# Reworking a Nanobody Against a Bacterial DUF4440 Protein

The target is a DUF4440 domain-containing protein from bacteria.

Target sequence: MKPAASPEDLHKLFVEALNLGDVDALVALYAFDGFLMARSGPARGIRAIRKALSEYVAMKPTIQLTTRRVVQAGDTALLLADWRFHGTTSDGGNVSTSGTSIEVARRQPDGSWCYLIDLPNGLD

Starting nanobody: QVQLQESGGGSVQAGGSLTLSCAASGYTFSTIYIGWFRQAPGKENEGVAAIYSAGGGTTYADSVKGRFTISRDNAKDTVYLRMNSLKPEDTAIYYCASFDYDPSTRKVSWYWGQGTQVTVSS

Predicted complex (target, then binder):
């Protein structure tokens, strides 16, 4: 997995990692002190985020994502995207959902970008 | 295969200082960072500080900025967390972890230590 060279690379890398079911690559896109508002509830920190992402990966998902806006101020960026998610529950049921995400990204000391705050459903 | 072992935990009174060590064995040049994480009873695991292999850059959680310092001694393959001005809220099990990237397989890996207890009494 390639480090995110720009804030918008985070969306591309997230899509690649999720569609491959690569939980470690997904977790690596988050700050060590990051926050994810997962479907199962708030997840703060790498271990909680890993647990939440593992639940998504267990659905053998596919995601399509279109970046709508990136606003960068120094080492901080705001990202908005529209996404569509398809997956299968453990009992064979279909999941097909969509939404608009809002993320705050932070530039790390090595120059790569990571998610500090990830709200997959924005303000909804 | 990377193995991490924490040491240096213990009991100290509020306002005191303590230094944790994280000895790495099996260390490879594929490590991106080594970080400290902590787990307090009834709370989520939280990141405390990280030190990056490239350039030696550091980053800190807001709750510990100005009080904690992460550093590395490459000759000893050891990462340190110097904790000053300790508060009862810093009481937790502290874990070190490495975030590694293997370019041949394009896989990331996380290696965790077993943890060391820090107790800060008022």
């Amino acid at each position: 997995m390639k480090p995110a060279a720009s804030p918008e690379d985070l969306h591309k890398l997230f899509v690649e990692a999720l569609n491959l079911g690569d939980v470690d690559a997904l977790v690596a896109l988050y700050a060590f002190d990051g926050f994810l508002m997962a479907r199962s509830g708030p997840a703060r920190g790498i271990r909680a985020i890993r647990k939440a992402l593992s639940e998504y990966v267990a659905m053998k998902p596919t995601i399509q994502l279109t970046t709508r806006r990136v606003v960068q101020a120094g080492d901080t960026a705001l990202l908005l995207a529209d996404w569509r998610f398809h997956g299968t529950t453990s009992d064979g049921g279909n999941v097909s959902t969509s939404g608009t995400s809002i993320e705050v990204a932070r530039r790390q000391p090595d120059g790569s970008w990571c998610y500090l705050i990830d709200l997959p459903n924005g303000l909804d | 295969q990377v193995q991490l072992q924490e040491s240096g935990g213990g009991s100290v009174q509020a306002g005191g200082s303590l230094t944790l060590s994280c000895a790495a064995s099996g260390y490879t040049f594929s490590t991106i960072y080594i970080g400290w994480f902590r787990q307090a009873p009834g709370k989520e695991n939280e990141g405390v500080a990280a030190i990056y292999s490239a350039g030696g850059g550091t980053t800190y959680a807001d709750s510990v900025k100005g009080r904690f310092t992460i550093s590395r001694d490459n000759a000893k393959d050891t990462v340190y967390l110097r904790m000053n001005s300790l508060k009862p809220e810093d009481t937790a099990i502290y874990y070190c972890a490495s975030f590694d990237y293997d370019p041949s397989t394009r896989k990331v890996s996380w290696y965790w230590g077993q943890g060391t207890q820090v107790t800060v009494s008022s």

Every structure and every binding effect described here comes from computer prediction; nothing was measured at the bench.

## Y52R/R106Y

Together, Y52R and R106Y are predicted to make the nanobody far less potent at binding the target than the parent, here the starting design. The parent stays. (Numbering runs sequentially along each chain.) In the parent, Y52 in CDR2 hydrogen-bonds to the target's Q108 and lies against Q108, P109 and D110, while R106 in CDR3 only grazes the target's M1. The mutant's modelled pose is too uncertain to read new contacts from. Arginine has no aromatic ring to lay over this patch, which may be part of the problem, though the two substitutions can't be separated.

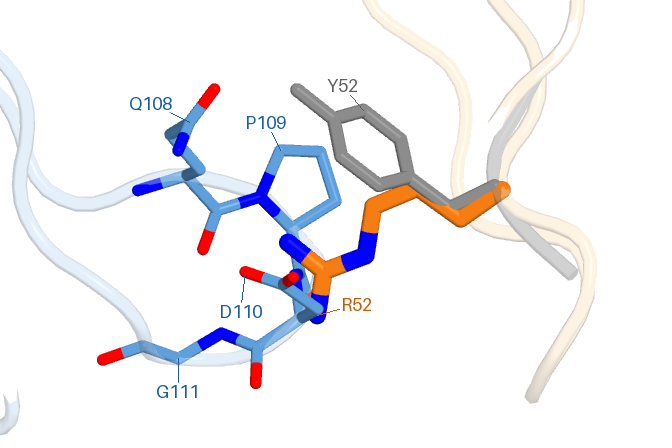
Y52R, laid onto the parent's pose, near target residues Q108, P109, D110 and G111; the old side chain is gray, the new one orange and the target's residues blue. Here and below, any dashes link polar atoms that lie close in one sampled model; the text goes by what most predictions agree on, which may be fewer bonds.

## A50L/W110S

For this binder, the pair A50L and W110S is predicted to hinder binding badly, and the parent is kept. A50, in CDR2, sits lightly against the target's F32. W110, in CDR3, covers the target's V27 and I46, two greasy side chains. Serine is small and polar, so it probably can't replace that hydrophobic cover. Leucine at 50 is also bulkier than alanine, and with no dependable pose for the mutant, the blame can't be divided.

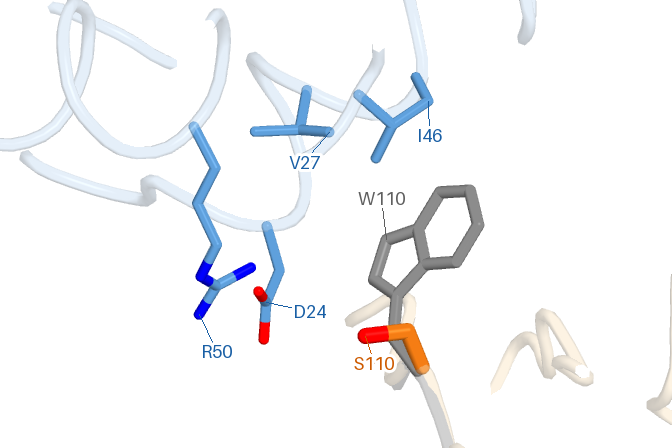
W110S, laid onto the parent's pose, near target residues D24, V27, I46 and R50.

## T58N/F99Y

Engineered into the parent, T58N and F99Y are predicted to preserve binding, with no real change either way. The parent is retained. In CDR2, residue 58 makes only slight contact with the target's P109, as threonine or as asparagine. In CDR3, residue 99 rests on the target's A28 in both versions. Tyrosine is phenylalanine plus a hydroxyl, so the similar fit is unsurprising. The model also gives the binder's W110 new contacts with the target's D24 and A28, including a hydrogen bond to the backbone of D24, yet these bring no predicted gain.

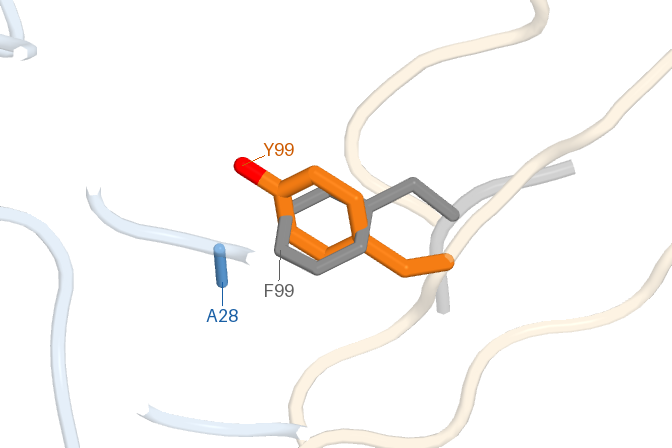
F99Y beside the target's A28.

## A50G/Y52H/Y101A/R106K

With A50G, Y52H, Y101A and R106K in place, the binder is expected to underperform the parent by a wide margin, so the parent goes forward unchanged. Two of these positions matter visibly in the parent: Y52 covers the target's Q108, P109 and D110, and Y101 in CDR3 contacts M1 and hydrogen-bonds to its backbone. Histidine is a smaller aromatic than tyrosine, and alanine has no ring at all, so lost aromatic surface is a plausible cause. The mutant has no reliable pose, and four simultaneous changes leave no single culprit.

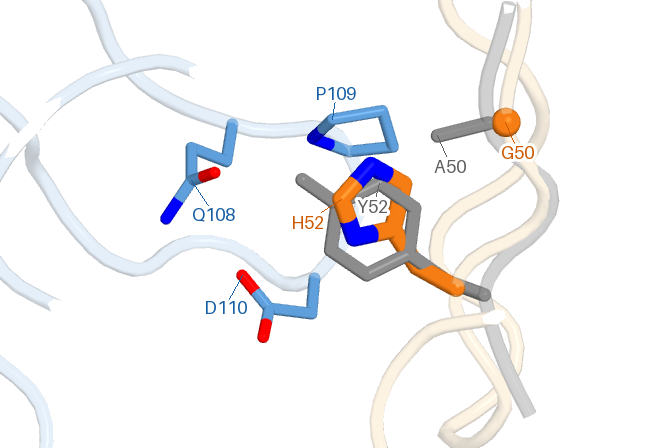
Y52H and A50G, laid onto the parent's pose, near target residues Q108, P109 and D110.

## Y52E/K107I

The predicted affinity of the Y52E/K107I mutant sinks far below the parent's, and the parent stays. K107, in CDR3, has no steady contact with the target, whereas Y52 has its hydrogen bond to Q108 and its broad contact with Q108, P109 and D110. Glutamate gives up the ring and places a negative charge near the target's D110, a likely handicap. Still, K107I came along too, and the mutant's pose can't be trusted in detail.

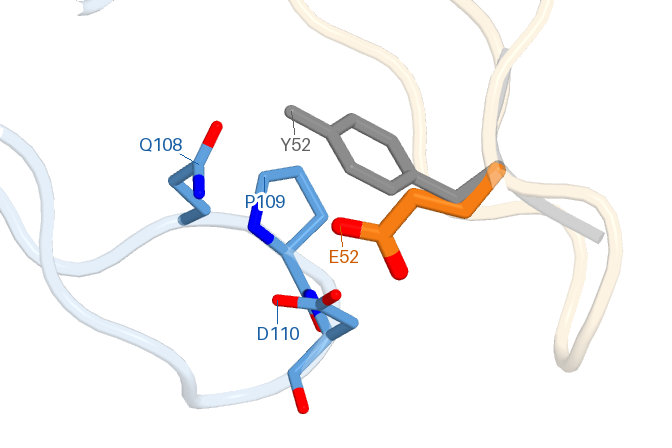
Y52E, laid onto the parent's pose, near target residues Q108, P109 and D110.

## V108W

The computed outcome of V108W is a large loss of binding, and the parent is kept. V108, in CDR3, nestles against the target's D24 and A28. Tryptophan is much larger, and one reading is that this version of the interface has no room for it. The model offers no settled arrangement that would confirm this.

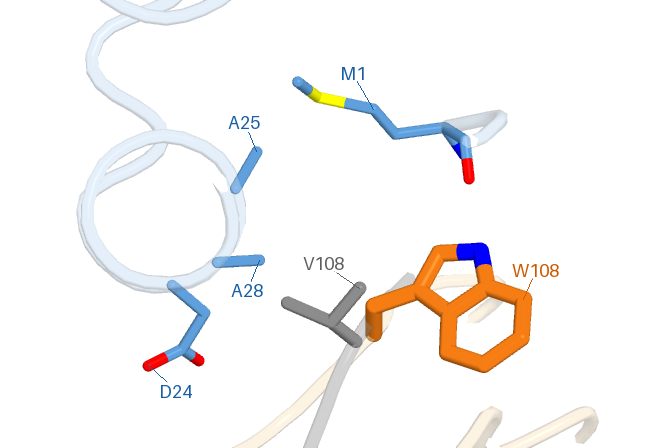
V108W near target residues M1, D24, A25 and A28.

## Y52W

Y52W is predicted to render the binder more potent than the parent, and it becomes the new parent. The tyrosine's hydrogen bond to the target's Q108 disappears, but the tryptophan still lies across Q108, P109 and D110. Its larger aromatic surface probably more than repays the lost hydrogen bond. This substitution was made alone, so the predicted gain belongs to it.

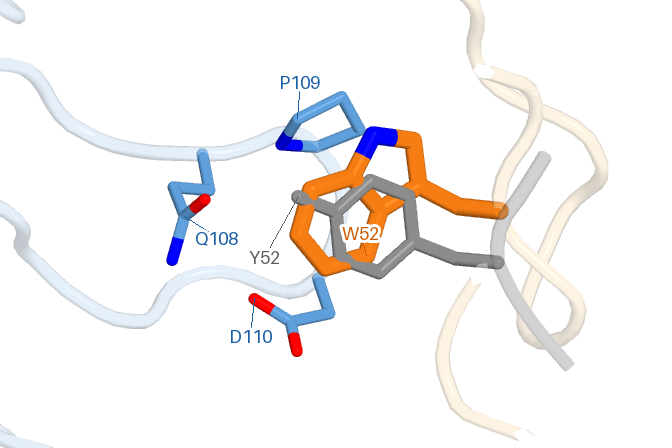
Y52W near target residues Q108, P109 and D110.

## W110D

For this binder, W110D on its own is predicted to hinder binding severely, and the W52 parent stays. There, W110 touches the target's D24, V27, A28 and I46. Aspartate replaces that cover with a salt bridge to the target's R50, but it also sits close to D24, which carries the same negative charge. Contacts from the binder's F99, Y101 and V108 shift as well: F99 trades A28 for I46, Y101 leaves M1 and V108 leaves D24. The salt bridge apparently doesn't pay for the lost hydrophobic contact here.

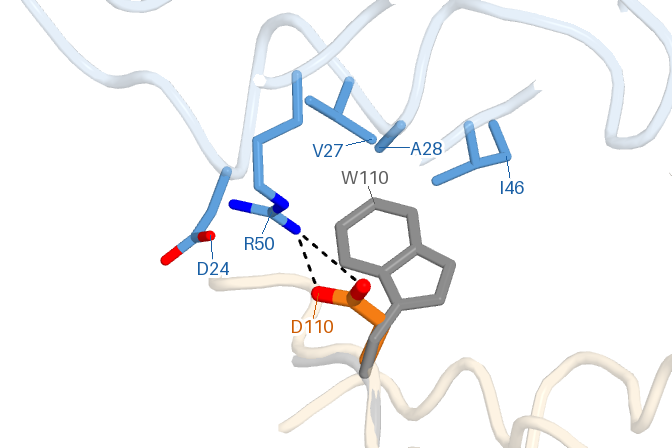
W110D near target residues D24, V27, A28, I46 and R50.

## I32V/V108W

Engineered into the parent, I32V and V108W together are predicted to tighten binding, and the pair is carried forward. Residue 32, in CDR1, makes the same faint contact with the target's D110 before and after. W108 changes far more: it reaches P3, D24, A25 and A28 and hydrogen-bonds to the backbone of M1, where V108 touched only D24. The extra aromatic surface probably helps. Why V108W fares so differently from its earlier solo appearance isn't clear from the contacts; the parent now has W52, and I32V comes with it.

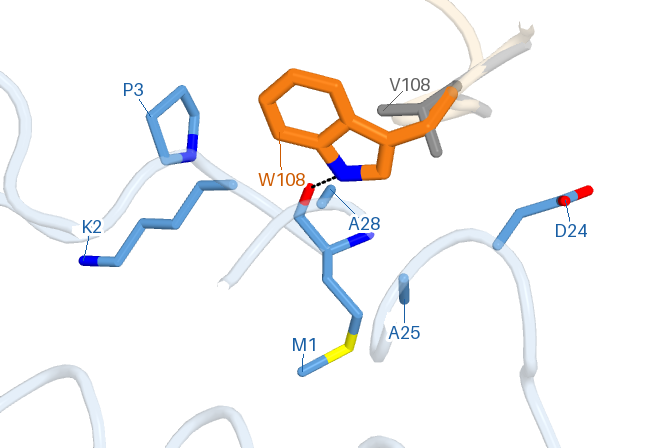
V108W near target residues M1, K2, P3, D24, A25 and A28.

## Y33F/A50T/G57A/Y101F

With Y33F, A50T, G57A and Y101F in place, the binder is predicted to fall far short of the parent, which remains. In the parent, Y33 (CDR1) and A50 (CDR2) both contact the target's F32, G57 brushes P109, and Y101 rests on P3. Two substitutions remove a tyrosine hydroxyl, and A50T adds bulk and polarity beside F32, any of which could hurt. Without a dependable pose, the contacts can't say which does.

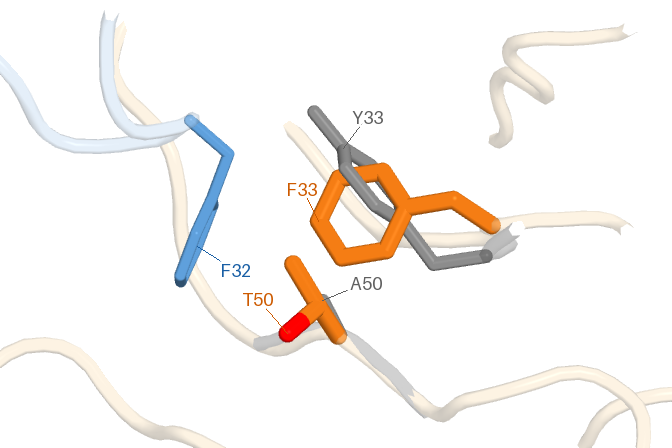
Y33F and A50T, laid onto the parent's pose, near the target's F32.

## S30N/R106E

The S30N/R106E mutant's affinity probably rises above the parent's, and it becomes the new parent. Residue 30, in CDR1, has no steady target contact in either form. At 106, the backbone-to-backbone hydrogen bond with the target's M1 survives the change, and the glutamate side chain now also lies against M1 and K2. A negative charge beside the positively charged K2 is a sensible explanation, although S30N hasn't been tested apart from it.

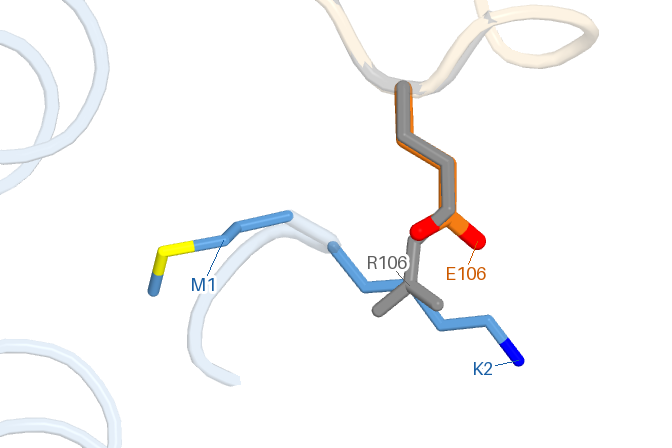
R106E near target residues M1 and K2.

## Y33I/W52D/Y101L/W108D

The predicted outcome of Y33I, W52D, Y101L and W108D is a heavy loss of binding, and the parent stays. All four replace an aromatic residue that touches the target: Y33 at F32, W52 at Q108, P109 and D110, Y101 at P3, and W108 at P3, D24, A25 and A28, with its hydrogen bond to the M1 backbone. Losing so much aromatic surface at once is the likely reason, but the shares are unknown, and the mutant's pose is unreliable.

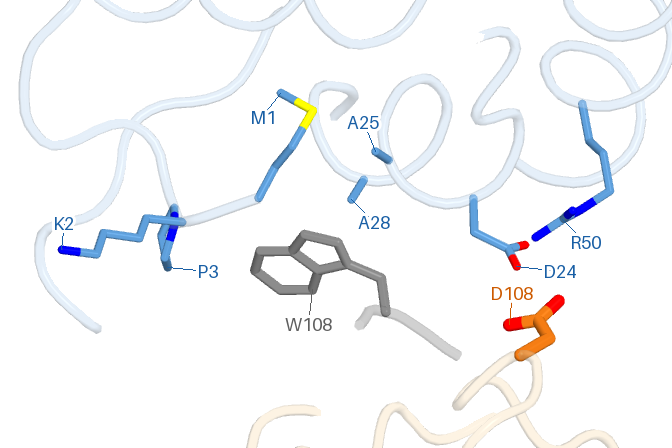
W108D, laid onto the parent's pose, near target residues M1, K2, P3, D24, A25, A28 and R50.

## S53A/T59A/P103S/W110D

S53A, T59A, P103S and W110D together are predicted to make the binder more potent than the parent, and all four are carried forward. Residues 53 (CDR2) and 103 (CDR3) have no steady target contact, and residue 59 (CDR2) stays against the target's F32 even as alanine. D110 again forms a salt bridge with the target's R50 and again sits near the like-charged D24. Those are the same contacts it made when it failed alone, so they don't explain the reversal; the changed background or the accompanying substitutions may.

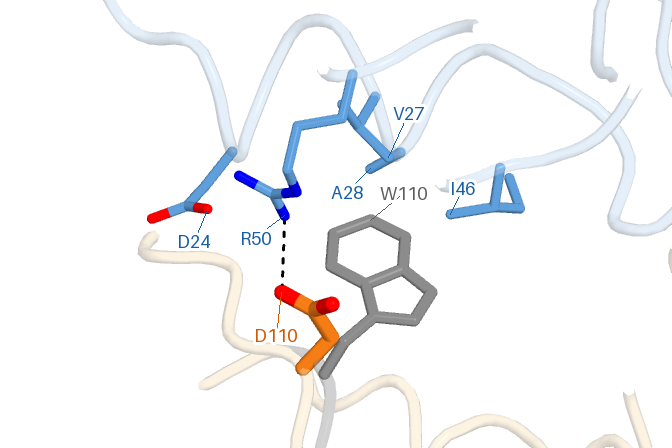
W110D near target residues D24, V27, A28, I46 and R50.

## E106R/W108V

For this binder, E106R and W108V are predicted to hinder binding strongly, so the parent holds. V108 keeps contact with the target's D24 and A28 but loses P3, A25 and the hydrogen bond to the M1 backbone. R106 loses its backbone hydrogen bond with M1 and merely skims that residue. Y101 gains a hydrogen bond to the M1 backbone but lets go of K2 and P3. The smaller side chain at 108 probably contributes, though the pair can't be split.

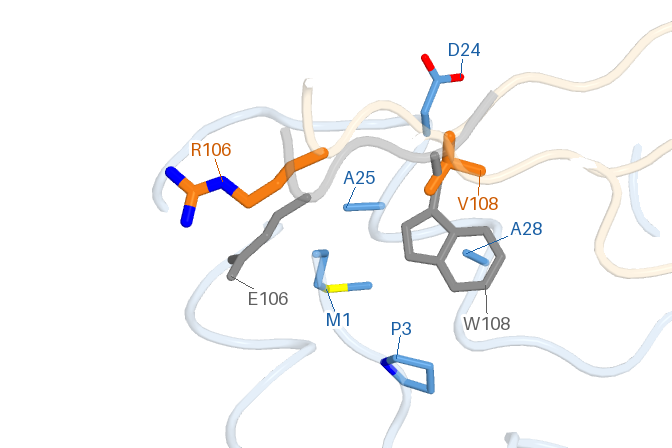
W108V and E106R near target residues M1, P3, D24, A25 and A28.

## A59W

Engineered into the parent, A59W is predicted to loosen binding greatly, and the parent stands. The tryptophan still meets the target's F32 and adds contact with the target's R106, so the contacts alone don't account for the loss. Its bulk may strain a spot where alanine fits.

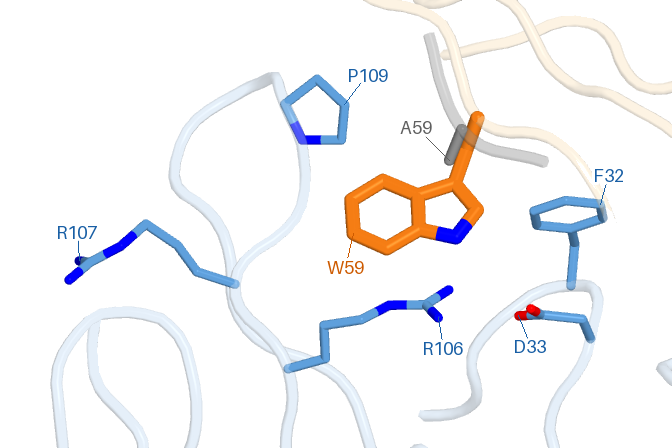
A59W near target residues F32, D33, R106, R107 and P109.

## The final design

The best design is the S53A/T59A/P103S/W110D mutant, which also carries Y52W, I32V/V108W and S30N/R106E. It is predicted to bind far better than the starting nanobody.

Final nanobody: QVQLQESGGGSVQAGGSLTLSCAASGYTFNTVYIGWFRQAPGKENEGVAAIWAAGGGTAYADSVKGRFTISRDNAKDTVYLRMNSLKPEDTAIYYCASFDYDSSTEKWSDYWGQGTQVTVSS

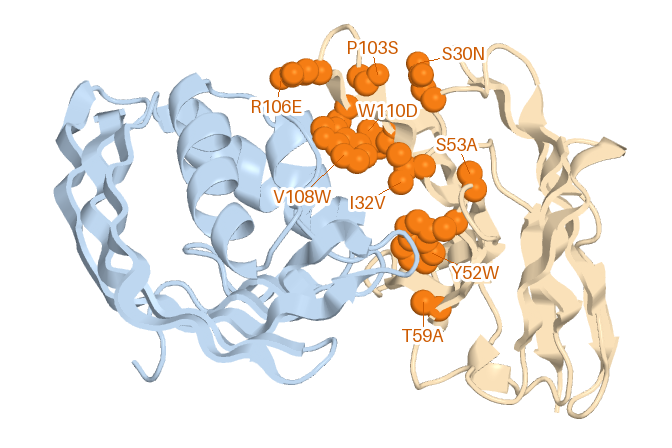
The whole final complex, with the target pale blue, the binder pale orange and the side chains that differ from the start shown as orange spheres.

## What this target wants from a binder

The predictions favor a broad aromatic at binder position 52, over the target's Q108, P109 and D110. Tryptophan beats tyrosine there in a clean comparison; arginine, histidine, glutamate and aspartate all appear in losing mutants, though always with other changes.

Position 108 favors tryptophan against P3, D24, A25 and A28, but only in the later backgrounds, since the same residue fails alone in the starting design. Y101 is best left as tyrosine near the target's first residues, and Y33 against F32, with the caution that their replacements were only tested in groups.

At 106, glutamate near M1 and K2 looks better than arginine, again without an isolated test. Position 110 depends on context: aspartate can pair with the target's R50, yet it fails in one background and belongs to a winning group in another.

Near F32, the predictions favor small side chains. Tryptophan at 59 is clearly unfavorable, and the changes from alanine at 50 all sit in losing groups. Above all, avoid stripping away aromatic surface, and retest a failed substitution once its surroundings have changed.